User: The target is a polyketide cyclase/dehydrase/lipid transport protein from Microbacterium. Where does this 65-residue minibinder sit on it?

Target: MRIMLKLVIDCDADAAWRALHSPRAVAELYGPLVQLAPLEPDVLPTAWEPGAEVGVEMSLGGRVSLGRQIIHASDRTLKGPDGPIRIFRDSGIPISGPLAALDVWDHQMAVSPAPGDPTKTLWRDRLVIGGAAAPVLWPGLWAAWQWRAARIRALAPTWAHEPELADAASAPGSDASPAPGSDAPPAS

Starting binder: QDDDDFDDDEKWAFKFAAEKLGLDYDDDSYALFINELDLSDDSSIVFYTAINQDTGKTYSYIAQY

Computed backbone of the complex, before any changes:
């Protein structure tokens, strides 16, 4: 089963890519409808690193638990007609609650320069779910993806001006350094 | 790998969605959705949706394959 989304958003592709690597920015895409909270440690990392496995609990409005997931992050880059297509993949596994009835969770988010306007981003989003319970859970996920689409559009203009995201982009060690998964150098 | 591609087939799928909804694929004011519900190995229901990002106006089309 698939839930796919395509939209153009009001930020450059580098800003969108930095936001995808920010757990805080990603959490804001679900909020306030669905809240993500770290399991242990009690604090989300400042950036998703490739190969990272981070436990989160999801809840409706911070009150009703939807369950726990392990977020497994990975990055890829493809060549595209309007510039690089950068893909953030969450192939994590739901470990408790209603979503744990799924056998497959594969969420890919691709950002690239918008055709004809390099100041904007083409956002493409694909969730693949599987398992016997997938048809039951699918309508709720469809509604959540509509929520996320509105949030992505609303928040995207702020991503180029976020102090944390802007600081990460300005860091001297961010020149595709030896650790390709590190897009946020140490604050020190 | 085609399992990680946002390839030509996906682009054609969104162009088809825009056509069924009576919208211009190149009109950036819409968020386009394609939601596939597999009924069997050979059959699916596909929900095509567009939402105008400025007005919230919604368009929908449902097809069975």
């Amino acid at each position: 089963m698939r839930i796919m989304l395509k939209l153009v958003i009001d930020c450059d592709a580098d800003a969108a890519w930095r936001a995808l690597h920010s757990p805080r920015a990603v959490a804001e895409l679900y909020g306030p409808l669905v809240q993500l909270a770290p399991l242990e440690p009690d604090v989300l990392p400042t950036a998703w690193e490739p190969g990272a496995e981070v436990g989160v609990e999801m809840s409706l409005g911070g009150r009703v638990s939807l369950g726990r997931q392990i977020i497994h992050a990975s990055d890829r880059t493809l060549k595209g007609p309007d510039g690089p297509i950068r893909i953030f993949r969450d192939s994590g596994i739901p470990i408790s609650g209603p979503l744990a009835a799924l056998d497959v969770w594969d969420h890919q988010m691709a950002v690239s320069p918008a055709p004809g306007d390099p100041t904007k981003t083409l956002w493409r989003d694909r969730l693949v779910i599987g398992g016997a319970a997938a048809p039951v859970l699918w309508p709720g996920l469809w509604a959540a993806w509509q929520w996320r689409a509105a949030r992505i559009r609303a928040l995207a203009p702020t991503w180029a001006h976020e102090p944390e995201l802007a600081d990460a982009a300005s860091a001297p060690g961010s020149d595709a350094s030896p650790a390709p998964g590190s897009d946020a150098p140490p604050a020190s | 790998q085609d399992d990680d591609d946002f390839d030509d087939d996906e682009k054609w799928a969104f162009k088809f969605a825009a056509e069924k909804l009576g919208l211009d694929y190149d009109d950036d004011s819409y968020a386009l959705f394609i939601n596939e519900l597999d009924l069997s190995d050979d059959s699916s229901i596909v929900f095509y949706t567009a939402i105008n990002q400025d007005t919230g106006k919604t368009y929908s089309y449902i097809a069975q394959y």

Expert: The binder's first strand pairs with the target's N-terminal strand through backbone hydrogen bonds to R2, M4 and K6. Its first helix lies against the target's sheet, near I87, Q108, R124 and R126, while other side chains face the target's helical stretch from W138 to R153. Every structure and effect described here is computed, not measured. Each step is compared with the baseline, the best design so far.

User: Binder D3, in the first helix, only grazes target Q108 and R126. Would D3H mature affinity?

Expert: No, predicted affinity stays flat. H3 finds no lasting partner, and the aspartate probably contributes little in this pose. D3 stays.

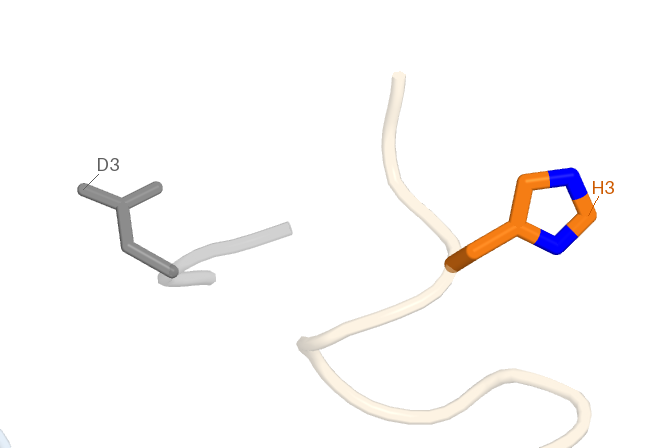
D3H is shown with the old side chain gray and the new one orange; target residues, blue in close-ups, are too distant to appear here. Here and below, any dashes link polar atoms that lie close in one sampled model; the text counts only contacts that most of the models share.

User: Binder I51, in the second strand, just brushes target Q146. Would I51N strengthen the grip?

Expert: No, modelled binding stays roughly where it is. N51 hydrogen-bonds to Q146, but that may only repay the cost of taking both amides away from water. I51 stays.

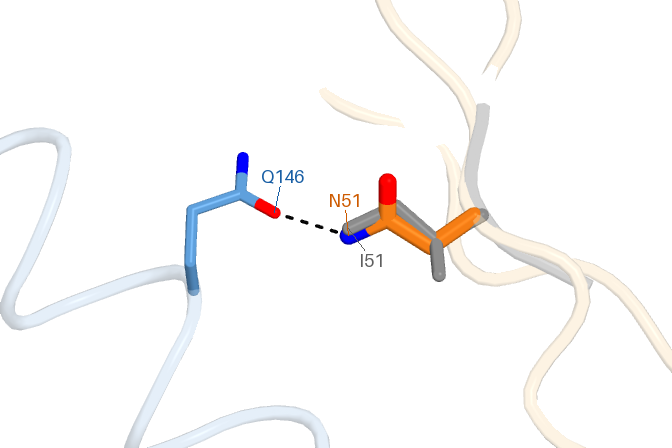
I51N is shown with target Q146.

User: Binder loop residue Q53 rests against target L7 and R153, with a backbone hydrogen bond to the latter. Is binding worse or better with Q53M?

Expert: Neither, by prediction, so Q53 stays. Methionine keeps both interactions with R153 but leaves L7, and binder D4 loses its salt bridge to target R76. A backbone bond needs no particular side chain, which may explain the tolerance.

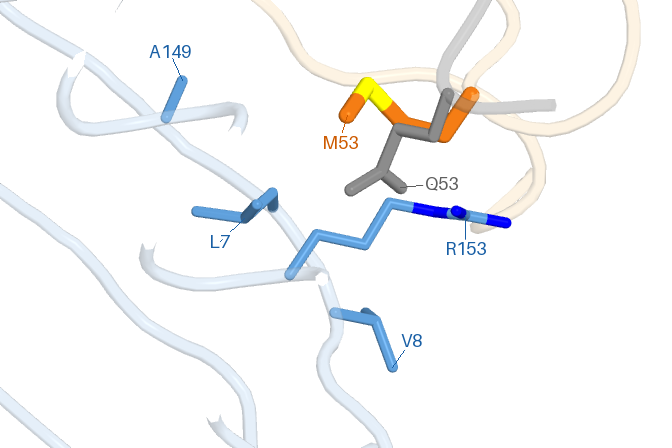
Q53M is shown with target L7, V8, A149 and R153.

User: Binder L37, in the first strand, lies against target M1 and P135. Does L37N leave binding increased, decreased or unchanged?

Expert: Unchanged in the model, so it is not adopted. N37 holds M1 but not P135, and the bridge from binder D4 to target R76 again disappears. Neither lost contact seems essential.

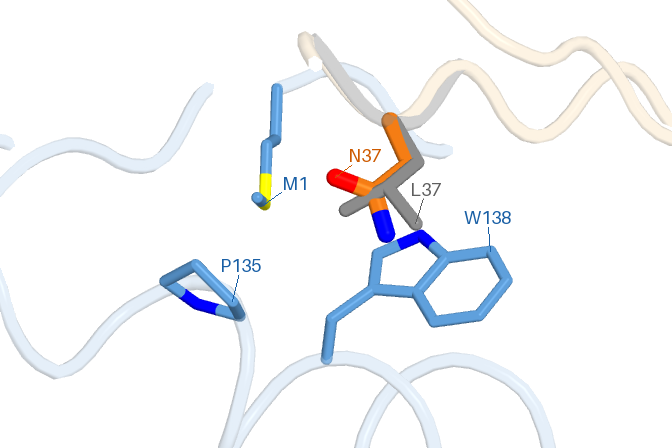
L37N is shown with target M1, P135 and W138.

User: Is L37F, replacing that same leucine beside target M1 and P135, a gain, a loss or neutral?

Expert: Neutral for predicted binding. The ring keeps both contacts and reaches target W138, while binder F6 gains a backbone hydrogen bond to target R124. With polar and aromatic replacements faring alike, this position appears permissive. L37 stays.

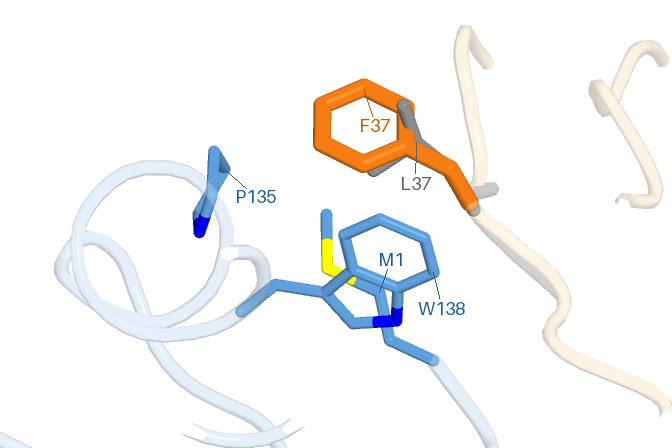
L37F is shown with target M1, P135 and W138.

User: Binder E10, in the first helix, makes only glancing contact with target M4 and R124. Is the E10L variant a stronger binder than the baseline?

Expert: Yes, it is predicted to be stronger, and it becomes the baseline. L10 settles against target R124 and R126, and binder L32 gains packing against target K6. An acid might seem the natural partner for arginines, but their hydrocarbon stems and flat faces also accept nonpolar neighbours. Leucine probably uses that surface better than glutamate does.

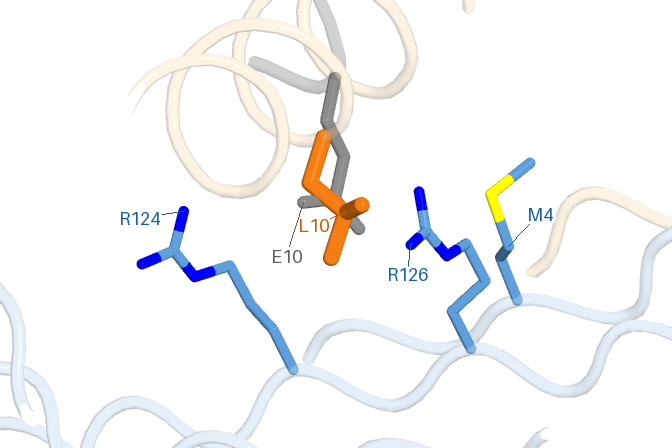
E10L is shown with target M4, R124 and R126.

User: Binder loop residue D28 touches target V8. Would D28E count as affinity-maturing?

Expert: No, computed affinity holds level. The longer acid keeps V8 and forms a salt bridge with target K120, though competition from water and lost flexibility may cancel the benefit. D28 stays.

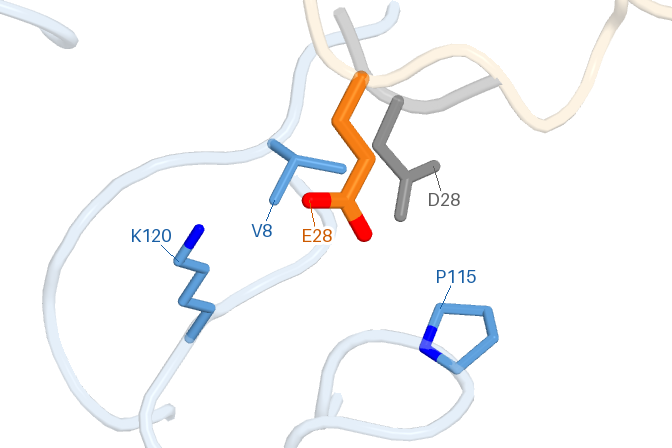
D28E is shown with target V8, P115 and K120.

User: In the current baseline, binder L37 contacts target M1, P135 and W138. Would L37I tighten the binder's hold?

Expert: No, expected binding is about the same, so leucine remains. Isoleucine keeps M1 and W138 but loses P135, and binder L32 stops packing against target K6. Exact shape again seems to matter little at position 37.

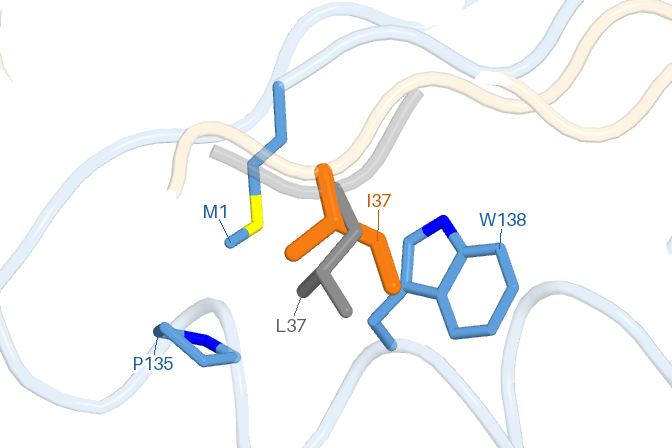
L37I is shown with target M1, P135 and W138.

User: Binder E36, in the first strand, meets target R2 through backbone pairing, packing and a salt bridge, and has a backbone hydrogen bond to target W138. Is binding worse or better with E36D?

Expert: Neither, as modelled, so E36 stays. Aspartate preserves the R2 interactions and adds a hydrogen bond to that residue's backbone, but loses the W138 bond. Binder N35 and I51 gain contacts with target I3 and Q146, respectively, while binder L32 loses its K6 packing and Q53 its bond to target R153. Keeping the charge and strand pairing may be enough.

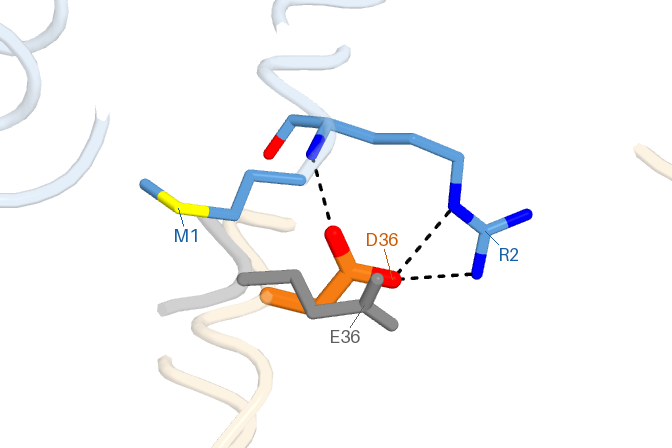
E36D is shown with target M1 and R2.

User: Binder N35, also in the first strand, sits against target W138 and W142. How would you classify the effect of N35D?

Expert: Predicted binding is unchanged. The similarly sized aspartate touches both tryptophans and hydrogen-bonds to W142, perhaps just offsetting the cost of placing a charge beside those rings. N35 stays.

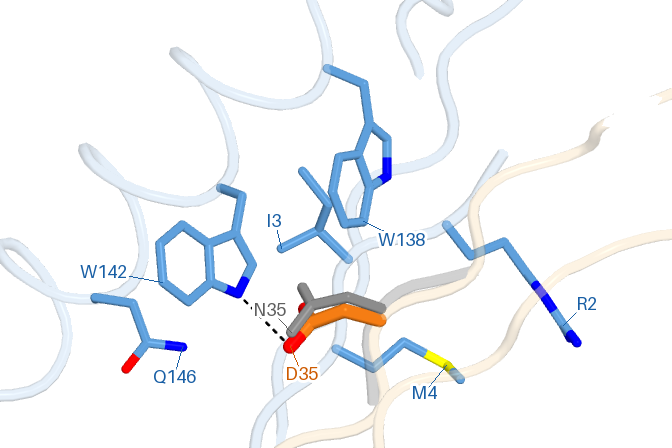
N35D is shown with target R2, I3, M4, W138, W142 and Q146.

User: Binder F33, in the first strand, nestles against target L5, Q146 and A149. Would you label F33W a gain, a loss or neutral?

Expert: A gain in computed binding, making E10L+F33W the baseline. Tryptophan keeps those partners and reaches target I3 and W145. Its larger ring probably fills the space between the target's strand and helix more completely, outweighing the contacts that binder L37 and F47 lose with target P135 and W138, respectively.

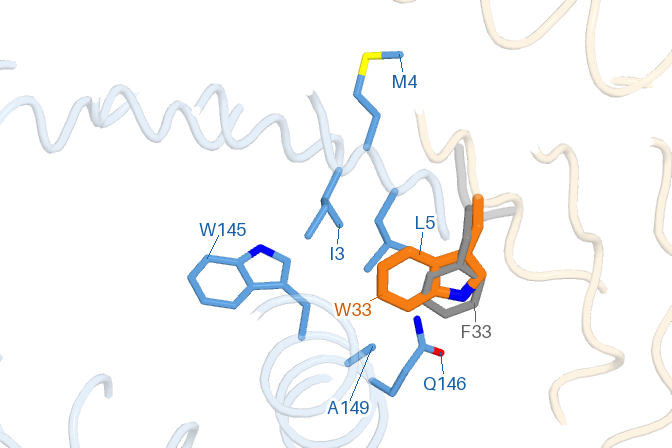
F33W is shown with target I3, M4, L5, W145, Q146 and A149.

User: Binder D38, in the first strand, touches target M1 and hydrogen-bonds to its backbone. Does the D38P variant bind more strongly than the baseline?

Expert: Yes, according to the prediction, so the baseline becomes E10L+F33W+D38P. Proline gives up the hydrogen bond but still rests on M1, while binder N35 gains packing against target I3 and a hydrogen bond to target W138. Proline restricts the backbone, which may settle the neighbouring strand residues, although removing the charge could also help.

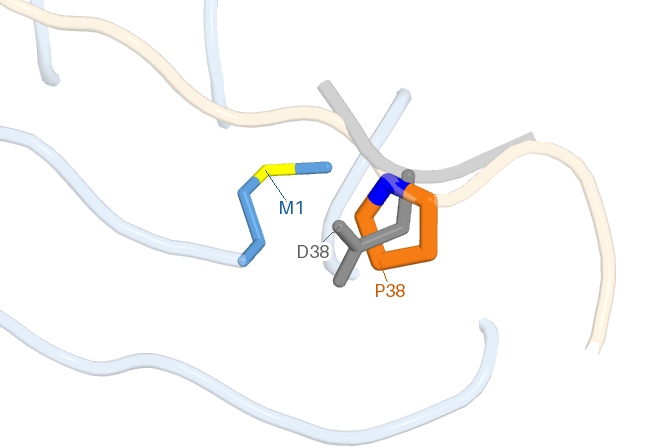
D38P is shown with target M1.

User: Binder I51 still only skims target Q146. Would I51L mature affinity?

Expert: No, it erodes predicted affinity, so I51 stays. L51 makes no stable target contact, which alone hardly explains the result. Binder W33 loses target I3 and W145, and binder L32 loses its K6 packing, although binder D7 and L37 gain contacts with target R124 and P135. Since asparagine is tolerated in the starting design, leucine's particular shape may disturb the packing around the newer W33.

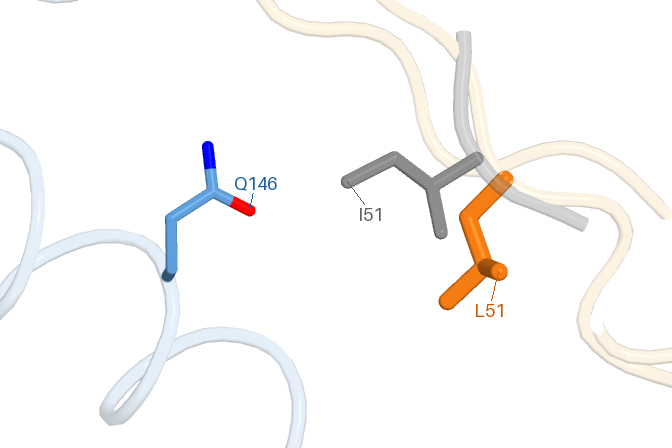
I51L is shown with target Q146.

User: Binder L32, in the first strand, pairs its backbone with target K6 and also leans on that residue. Would L32F strengthen the grip?

Expert: No, modelled binding is much the same, and L32 stays. The backbone bond survives, while the K6 packing and a salt bridge from binder D3 to target R76 disappear. This position probably contributes mainly through its backbone.

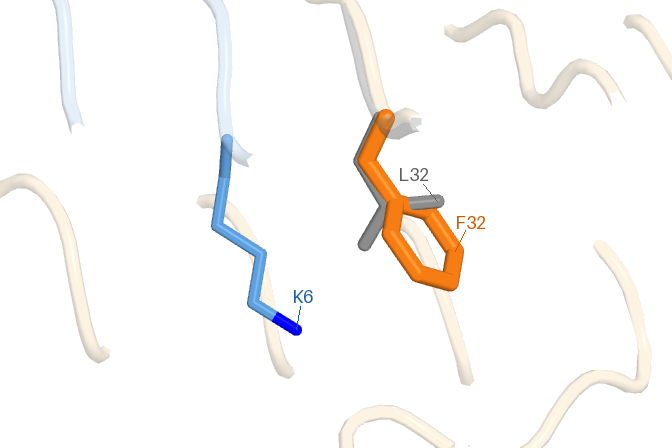
L32F is shown with target K6.

User: Binder W33 now contacts target I3, L5, W142, W145, Q146 and A149. Is binding worse or better with W33F?

Expert: Worse, by prediction, so W33 stays. Phenylalanine retains only L5, Q146 and A149. Binder N35 loses its bond to target W138 and binder L32 its K6 packing, while binder D7 and L37 gain contacts with target R124 and P135. The reversal supports the idea that this site rewards the larger ring.

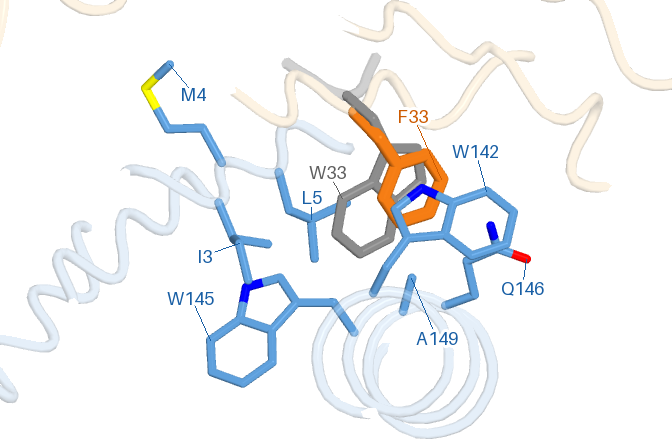
W33F is shown with target I3, M4, L5, W142, W145, Q146 and A149.

User: Which design is best overall?

Expert: E10L+F33W+D38P, which is predicted to bind far better than the start, with a confidently modelled interface.

Final binder: QDDDDFDDDLKWAFKFAAEKLGLDYDDDSYALWINELPLSDDSSIVFYTAINQDTGKTYSYIAQY

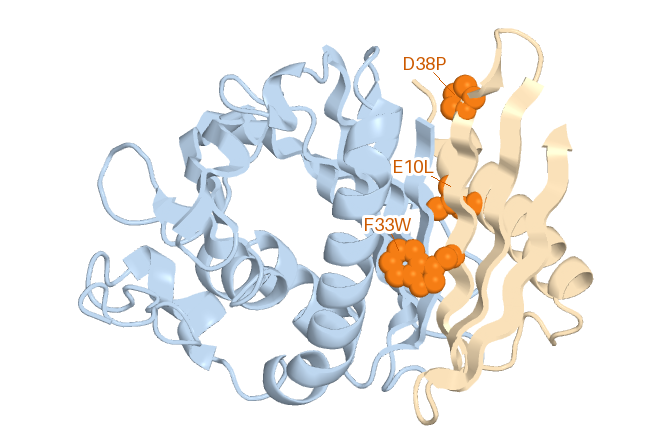
The whole final complex is shown with the target pale blue, the binder pale orange and the substituted side chains as orange spheres.

User: What does this target want from a binder?

Expert: The predictions favor a strand whose positions 32, 34 and 36 pair with the backbone of target K6, M4 and R2. On that strand they favor tryptophan at 33, spanning the target's strand and helix, and proline at 38, beside target M1. A small polar residue at 35 fits against target W138 and W142, and either acid at 36 suits target R2.

On the binder's helix, they favor leucine over glutamate at 10, against target R124 and R126. Binder F6, F14 and Y25 supply further packing and D54 forms a salt bridge with target R153, though no substitution tests them.

The choices to avoid are shrinking binder position 33 to phenylalanine and placing leucine at 51 alongside W33. Position 37 tolerates varied side chains, and new polar contacts from substitutions at 28, 35 or 51 bring no predicted gain in binding.